The target is a helix-hairpin-helix domain-containing protein from a Gammaproteobacteria bacterium.

Target sequence: MNLKNLFFAIALSIASAASWAGPVNINKADAVTLAAEIKGVGDKRAQAIVQYREEHGDFKSVDELANIKGIGEKIVDKNRENLIVSEEKK

Starting antibody Fv, numbered sequentially along each chain: VH: QVQLVQSGGEVKKPGASVKVSCKASGYTFNNDKISWVRQAPGQGLEWMGWIFTSSGYQKYAQKVQGRVSMTIDTHTSTANMELRSLRSDDTAVYYCAKDDDDDDDDDDDEDEEVWGQGTTVTVSS VL: DVVMTQSPLSLPVTLGQPASISCRSSQSFDPVYSDIYLSWFQQRPGQSPRRLIYKVSKLDSGVPDRFSGSGSGTDFTLKISRVEAEDVGVYYCMQDTRLPSTFGGGTKVEIK

Co-folded model of the target and the binder:
């Protein structure tokens, strides 16, 4: 019972942080954000990114996006400066 | 004009290693995915893995994981595949293929795929 | 791994007549939620494979328009509207939507 309310509260907090114009965390951003922020990636491959990390765990590097068909080296390189896999706290 | 030219066929004994080269010409050798596919005599096609030419990021089929190494030499525009600890069931024709893996939603460019001519590797005692 | 099952294994065809090759996947691909990276390859005797169709139905560059692809879910089809002598060879489907890439077992097309 309390888990659903907890997930909802966490999702709202993450959505608030996503309004920032900084780099996109590919392990935390939702499919809507990924589609909006990754040049060359639309809704379908954004959903594939989320599905991939749910099935295989967090991406260890931005290069691992290339495990997803249709996301090759040109797309990764085009977005490299805008993507991160972890946030450097402090 | 765009071509992938592979090294010549080889005969090896079990336990040896083989290195198959794949030389690109007719275009700039960067931002590609080079896939390796093999075909045993009278059999179908089997994916072995791929490597990206600029980053070197690579993925191998589980069946050959631990025995295969894929590398890129940008100075010679060459992709190499080495298969170690050869067994008789590694006898096959080995192909490299160039693939545009980028399905850019902002761009409607045609996808282009090019294959090498194949390299026959025979493993016999 | 996604298993791709082709039928028939052998397809004798008459010149000028249509031909159809079936490919069935062990996992369903739904175009609403993802692109389907299903390709068809032709391998003529003694030659390297050549891609004919990508993304289920898109014709590769330089491929004659007598070839067409269709399908969704688990069932995919390659059609040749009028078979020509140069169409002899083995045809493979391949899925690349989910790692690892997997090929069908092949369909040998022969002129009868």
């Amino acid at each position: 019972m309390n888990l659903k309310n907890l997930f909802f509260a966490i999702a709202l907090s993450i959505a608030s942080a996503a309004s920032w114009a900084g780099p996109v965390n590919i392990n935390k951003a939702d499919a809507v954000t990924l589609a909006a922020e990754i040049k060359g990636v639309g809704d379908k491959r954004a959903q594939a990114i989320v599905q991939y990390r749910e099935e295989h765990g967090d991406f260890k590097s931005v290069d691992e996006l290339a495990n997803i068909k249709g996301i090759g080296e040109k797309i990764v390189d085009k977005n490299r400066e805008n993507l991160i896999v972890s946030e450097e706290k402090k | 004009q765009v071509q992938l030219v592979q090294s010549g066929g080889e005969v090896k004994k079990p336990g040896a290693s083989v290195k198959v080269s794949c030389k690109a010409s007719g275009y700039t050798f960067n931002n590609d995915k080079i896939s390796w596919v093999r075909q045993a005599p009278g059999q179908g096609l089997e994916w072995m893995g791929w490597i990206f030419t600029s980053s070197g990021y690579q993925k191998y089929a589980q069946k050959v994981q631990g025995r295969v190494s894929m590398t890129i030499d940008t100075h010679t525009s060459t992709a190499n595949m080495e298969l170690r600890s050869l067994r008789s069931d590694d006898t096959a024709v080995y192909y490299c293929a160039k693939d545009d893996d980028d399905d850019d939603d902002d761009d409607d460019d045609e996808d282009e795929e090019v294959w090498g001519q194949g390299t026959t590797v025979t493993v016999s005692s | 791994d996604v298993v791709m099952t082709q039928s028939p294994l052998s397809l004798p065809v008459t010149l000028g007549q249509p031909a159809s090759i079936s490919c069935r996947s062990s996992q369903s691909f739904d175009p609403v939620y993802s692109d389907i990276y299903l390709s068809w390859f032709q391998q003529r005797p003694g030659q390297s494979p050549r891609r004919l169709i990508y993304k289920v139905s898109k014709l590769d560059s330089g491929v004659p328009d007598r070839f067409s692809g269709s399908g969704s879910g688990t069932d995919f089809t390659l059609k040749i509207s009028r078979v020509e002598a140069e169409d002899v060879g083995v045809y493979y489907c391949m899925q690349d939507t989910r790692l690892p890439s997997t090929f069908g077992g092949g369909t040998k097309v022969e002129i009868k």

All structures and outcomes here come from computed predictions of the interface, not from measurements of binding.

## Variant 1: VL positions 31 and 34

Two mutations in CDR-L1, P to Q at position 31 and S to D at position 34, left predicted binding essentially unchanged. The backbone of VL P31 had formed a hydrogen bond with target K44, whereas Q31 found no stable contact. VL S34 had only grazed K44, and D34 did little more, brushing K44 and R45 without forming a salt bridge. The starting sequence remained the working design.

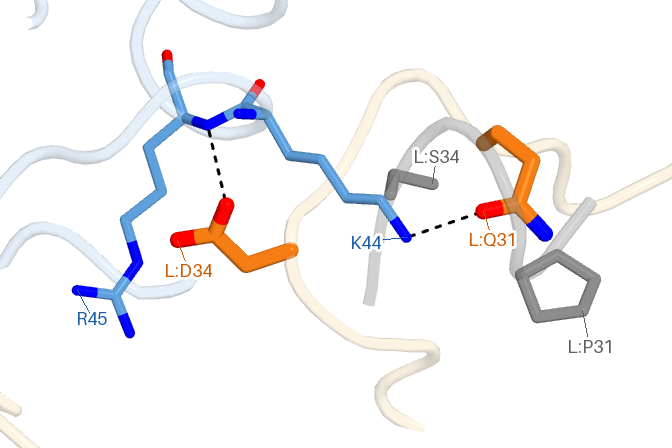
VL P to Q at position 31 and S to D at position 34 near target K44 and R45, with the old binder laid onto the new pose, old side chains in gray, new ones in orange and target residues in blue. Each close-up shows one of several predicted models, with close polar atoms joined by dashes; the text goes by what most predictions agree on, which may be fewer bonds.

## Variant 2: VH position 55

With S to R at position 55, in CDR-H2, the antibody was predicted to bind more tightly. The serine had hydrogen bonded to target E73. Arginine kept the backbone hydrogen bond and reached farther along the same target helix, lying against E73, D77 and R80 and forming a salt bridge with D77.

The new charge pair and broader contact probably outweighed any repulsion from R80. Contacts also shifted elsewhere: VH D103 gained a salt bridge with target R45, while VH D104 lost one with K78. This variant became the working design.

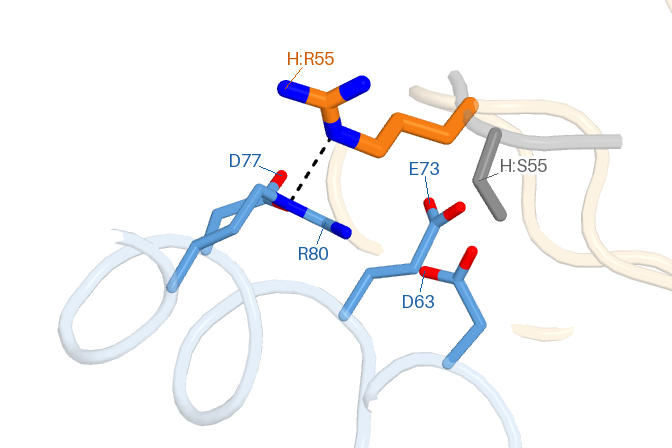
VH S to R at position 55, with target D63, E73, D77 and R80.

## Variant 3: VH position 54

Next door, S to R at position 54 had a positive predicted effect. Like the serine, VH R54 rested on target E73 and hydrogen bonded to it through the backbone. It also reached K74 and made its own salt bridge with D77.

A few contacts disappeared, including the packing of VH R55 against target R80. Still, this acidic stretch of helix appeared to have room for two long, positively charged partners, and the mutation was carried forward.

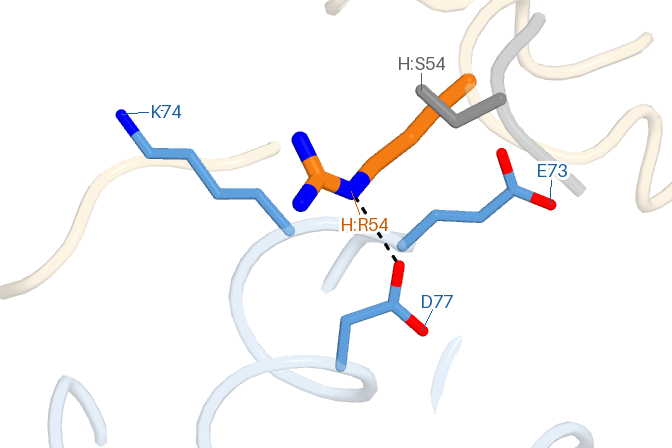
VH S to R at position 54, with target E73, K74 and D77.

## Variant 4: VL position 96

Changing D to E at position 96, in CDR-L3, made no clear difference to predicted binding. Both acids sat against target K69 and formed a salt bridge with it, so the extra methylene seemed easy to accommodate. VH D101 picked up contacts with target G72 and the E73 backbone, but also came near the negative charge of E73. The working design kept VL D96.

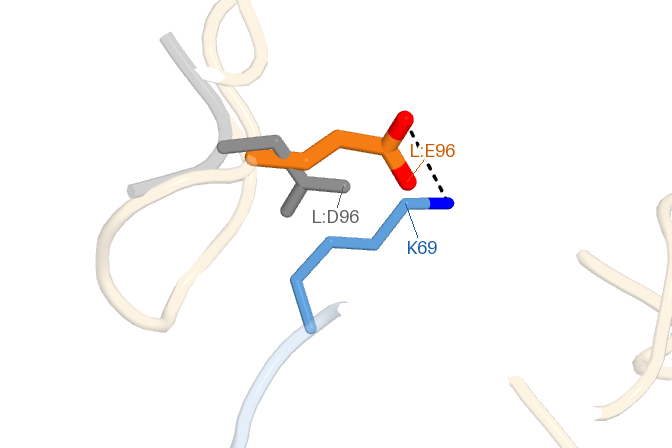
VL D to E at position 96, with target K69.

## Variant 5: VH positions 103 and 105

In CDR-H3, D to V at position 103 was paired with D to E at position 105, and predicted binding improved. In the working design, VH D103 had only skimmed target G40, G70 and I75, while VH D105 had made a backbone hydrogen bond to R45.

Now V103 supplied a backbone bond to R45. E105 settled against target G42, K44 and R45, hydrogen bonding to their backbones, and made a backbone-to-backbone bond with G40. Here a target loop turns into a helix, exposing amide groups that suit a carboxylate, and glutamate's longer reach may have helped. The two mutations arrived together, so neither could be credited alone. Both entered the working design.

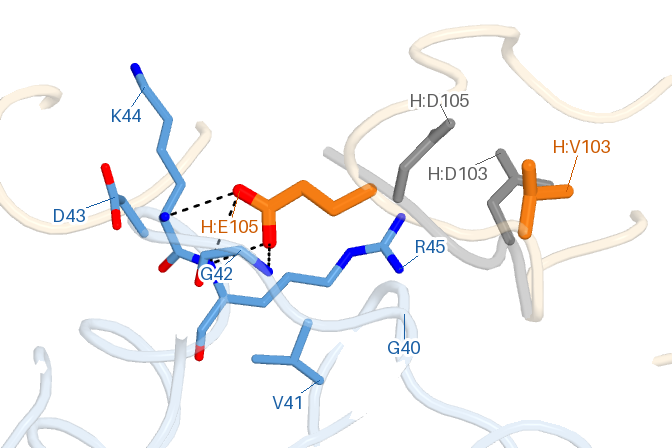
VH D to V at position 103 and D to E at position 105, with target G40 through R45.

## Variant 6: VL position 33

Predicted binding was about the same after Y to F at position 33, in CDR-L1. The tyrosine had made only glancing contact with target K44, Q47, A48 and Q51. Phenylalanine, which lacks the hydroxyl, packed against Q47, but this brought no evident benefit and the mutation was not kept.

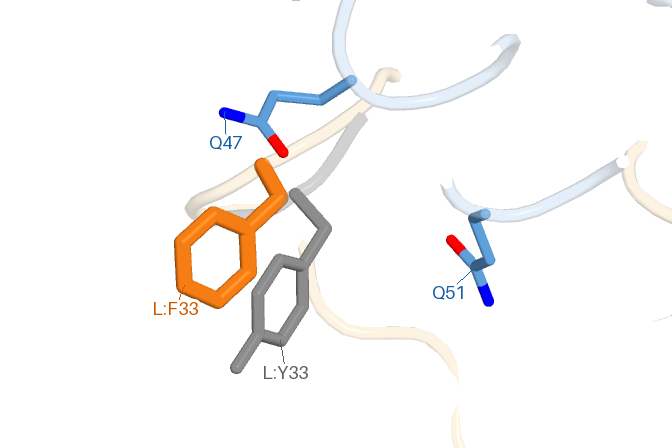
VL Y to F at position 33, with target Q47 and Q51.

## Variant 7: VH position 57

The variant with Y to S at position 57, in CDR-H2, was predicted to bind more weakly. VH Y57 had spanned two target helices, covering D63, A66 and N67 on one and E73 on the other, with hydrogen bonds to N67 and, through its backbone, to E73.

Serine added a hydrogen bond to E73 but touched nothing else. That bond apparently could not replace the broad surface of the ring and its link to N67, and tyrosine stayed.

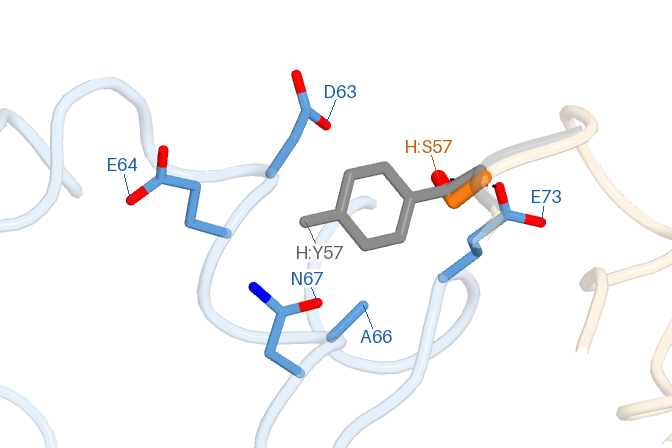
VH Y to S at position 57, with target D63, E64, A66, N67 and E73.

## Variant 8: VH position 103

Swapping V to T at position 103 had a neutral predicted effect. Both residues hydrogen bonded to target R45 through their backbones. Since the side chains are similar in shape and neither supplied that bond, adding a hydroxyl plausibly mattered little. The working design retained valine.

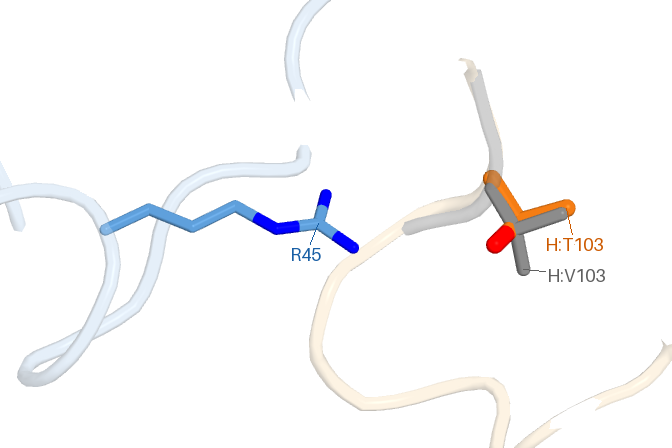
VH V to T at position 103, with target R45.

## Variant 9: VH position 57

By the model, Y to D at position 57 made the antibody far less likely to bind. Aspartate kept the backbone bond and packing with target E73, but gave up the tyrosine's packing on D63, A66 and N67. It also put a negative charge close to both D63 and E73. Repulsion on top of lost contact would explain why it fared worse than serine. It was discarded.

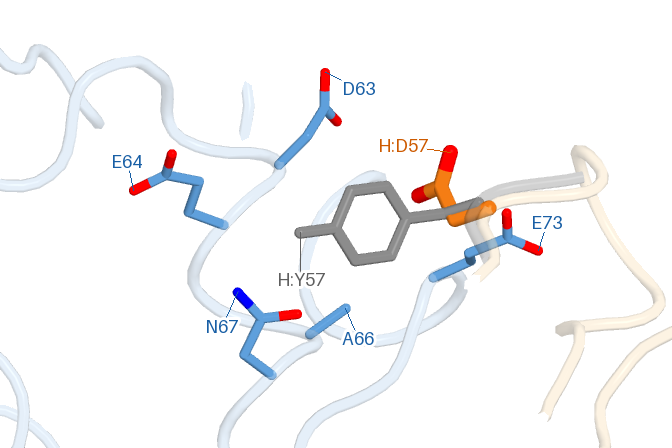
VH Y to D at position 57, with target D63, E64, A66, N67 and E73.

## Variant 10: VH positions 55 and 57

Combining R to N at position 55 with Y to F at position 57 sharply reduced predicted binding. The variant could not be placed reliably on the target, so its contacts offered no explanation. Chemically, asparagine cannot reproduce the salt bridge from VH R55 to target D77, and phenylalanine lacks the hydroxyl that probably linked VH Y57 to N67. Either loss, or both, could have mattered. Neither mutation was adopted.

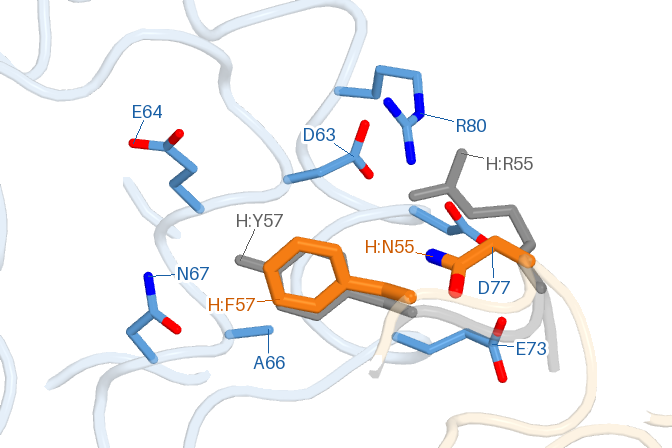
VH R to N at position 55 and Y to F at position 57, with target D63, E64, A66, N67, E73, D77 and R80.

## Variant 11: VH positions 52 and 57

For F to M at position 52 together with Y to R at position 57, both in CDR-H2, the predicted effect was strongly negative. VH M52 touched the same target residues as phenylalanine had: A66, G72 and E73. VH R57 hydrogen bonded to N67, E73 and the D63 backbone, but no longer packed against D63, A66 or N67. VH W50 also lost its contact with N67, and VH G56 its backbone bond to E73.

Flexible chains may have fitted this surface less snugly than two flat rings, though the damage could not be assigned to either mutation. The working design stood.

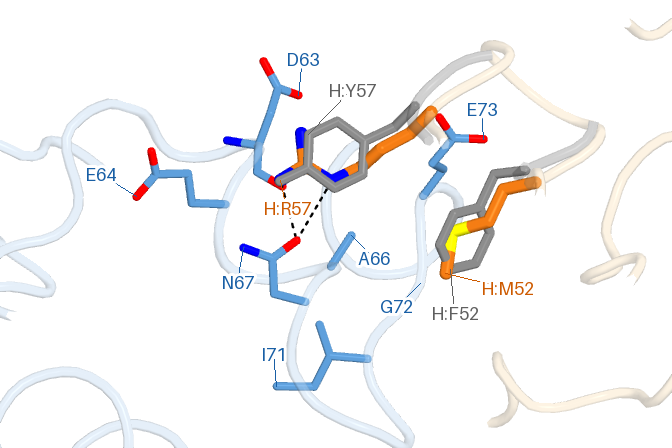
VH F to M at position 52 and Y to R at position 57, with target D63, E64, A66, N67 and I71 through E73.

## Variant 12: VH position 57

Predicted binding fell with Y to N at position 57. Like serine, asparagine hydrogen bonded to and rested on target E73, leaving D63, A66 and N67 without the tyrosine's cover. The drop was smaller than with the similarly sized aspartate, consistent with an added penalty for negative charge. VH Y57 was retained.

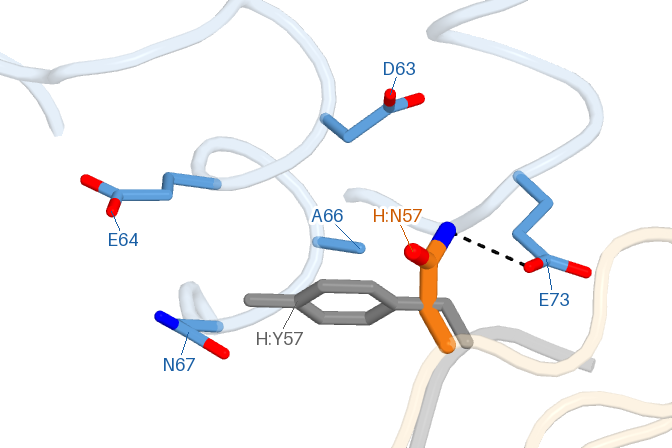
VH Y to N at position 57, with target D63, E64, A66, N67 and E73.

## Variant 13: VL position 96

After D to Q at position 96, the antibody was predicted to bind much more weakly. VL D96 had formed a salt bridge with target K69, whereas the variant gave no dependable binding geometry to inspect. Glutamate, nearly the same size as glutamine, had been tolerated here, which points to charge as the important feature. The aspartate stayed.

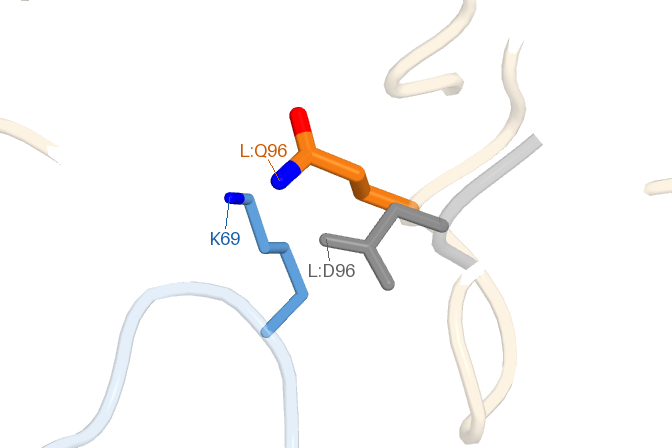
VL D to Q at position 96 near target K69, with the variant laid onto the earlier design's pose.

## Variant 14: VL position 33

Introducing Y to H at position 33 left the antibody about as likely to bind, by the model. Tyrosine's faint contacts with target K44, Q47, A48 and Q51 shrank to a light touch on K44. As with phenylalanine, the result suggested that this position contributed little, and the working design was left as it was.

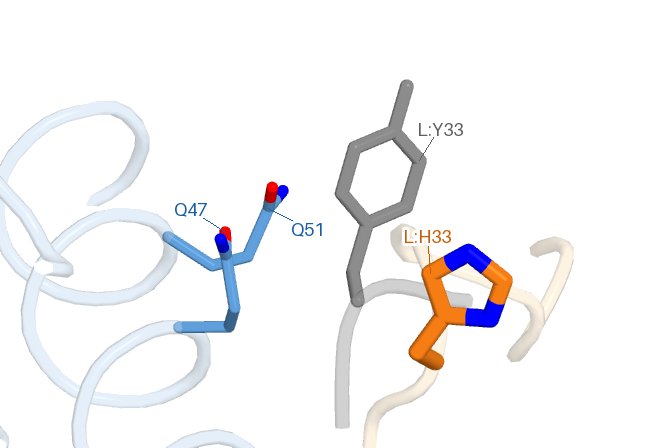
VL Y to H at position 33, with target Q47 and Q51.

## Variant 15: VH positions 52 and 103

Pairing F to K at position 52 with V to D at position 103 greatly reduced predicted binding. VH K52 hydrogen bonded to the backbones of target A66 and I71 and still packed on A66 and E73, but lost the ring's contact with G72. VH D103 traded valine's backbone bond to R45 for a salt bridge and contacted G70. Meanwhile, VH Y57 lost its packing on D63 and E73, and VH R54 its packing on D77.

Placing a charge where the ring had sat may have unsettled CDR-H2, but the mutations were not tested separately on this design. Both were dropped.

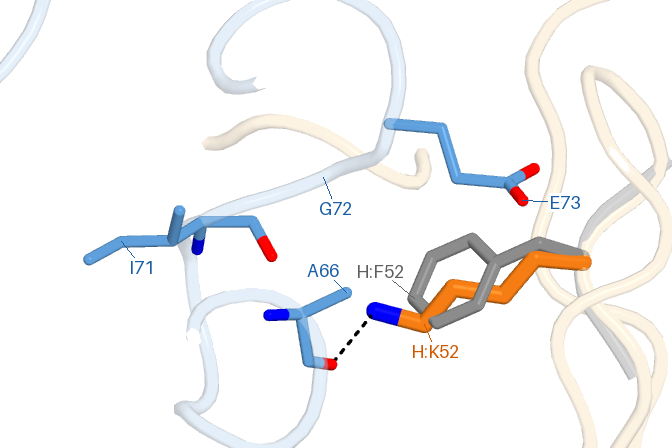
VH F to K at position 52, with target A66, I71, G72 and E73 and the old binder laid onto the new pose.

## What this target wants

The best design was variant 5, carrying VH R54, R55, V103 and E105. It was predicted to bind far more tightly than the starting antibody, although confidence in its modelled interface was only moderate.

Final sequence: VH: QVQLVQSGGEVKKPGASVKVSCKASGYTFNNDKISWVRQAPGQGLEWMGWIFTRRGYQKYAQKVQGRVSMTIDTHTSTANMELRSLRSDDTAVYYCAKDDDDVDEDDDDEDEEVWGQGTTVTVSS VL: DVVMTQSPLSLPVTLGQPASISCRSSQSFDPVYSDIYLSWFQQRPGQSPRRLIYKVSKLDSGVPDRFSGSGSGTDFTLKISRVEAEDVGVYYCMQDTRLPSTFGGGTKVEIK

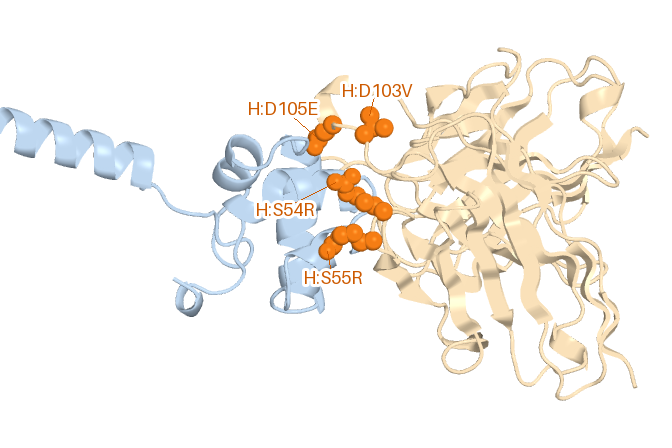
The whole final complex, with the target in pale blue, the binder in pale orange and side chains that differ from the start as orange spheres.

The predictions favored a CDR-H2 that combined aromatic packing with well-placed positive charge: arginines at VH 54 and 55 to reach target D77, and tyrosine at VH 57 to span D63, A66, N67 and E73. Phenylalanine at VH 52 looked worth keeping, though it was only ever replaced alongside another mutation.

Target K69 called for an acid at VL 96, either aspartate or glutamate, and also paired with VH D99 and D101. In CDR-H3, the favored pairing was valine or threonine at VH 103 with glutamate at VH 105, against the target backbone from G42 to R45. The CDR-L1 mutations made little difference.

The changes to avoid, by the model, were neutralizing VL 96 and putting a small polar residue, above all an acidic one, at VH 57. New hydrogen bonds did not rescue variants that gave up the aromatic packing.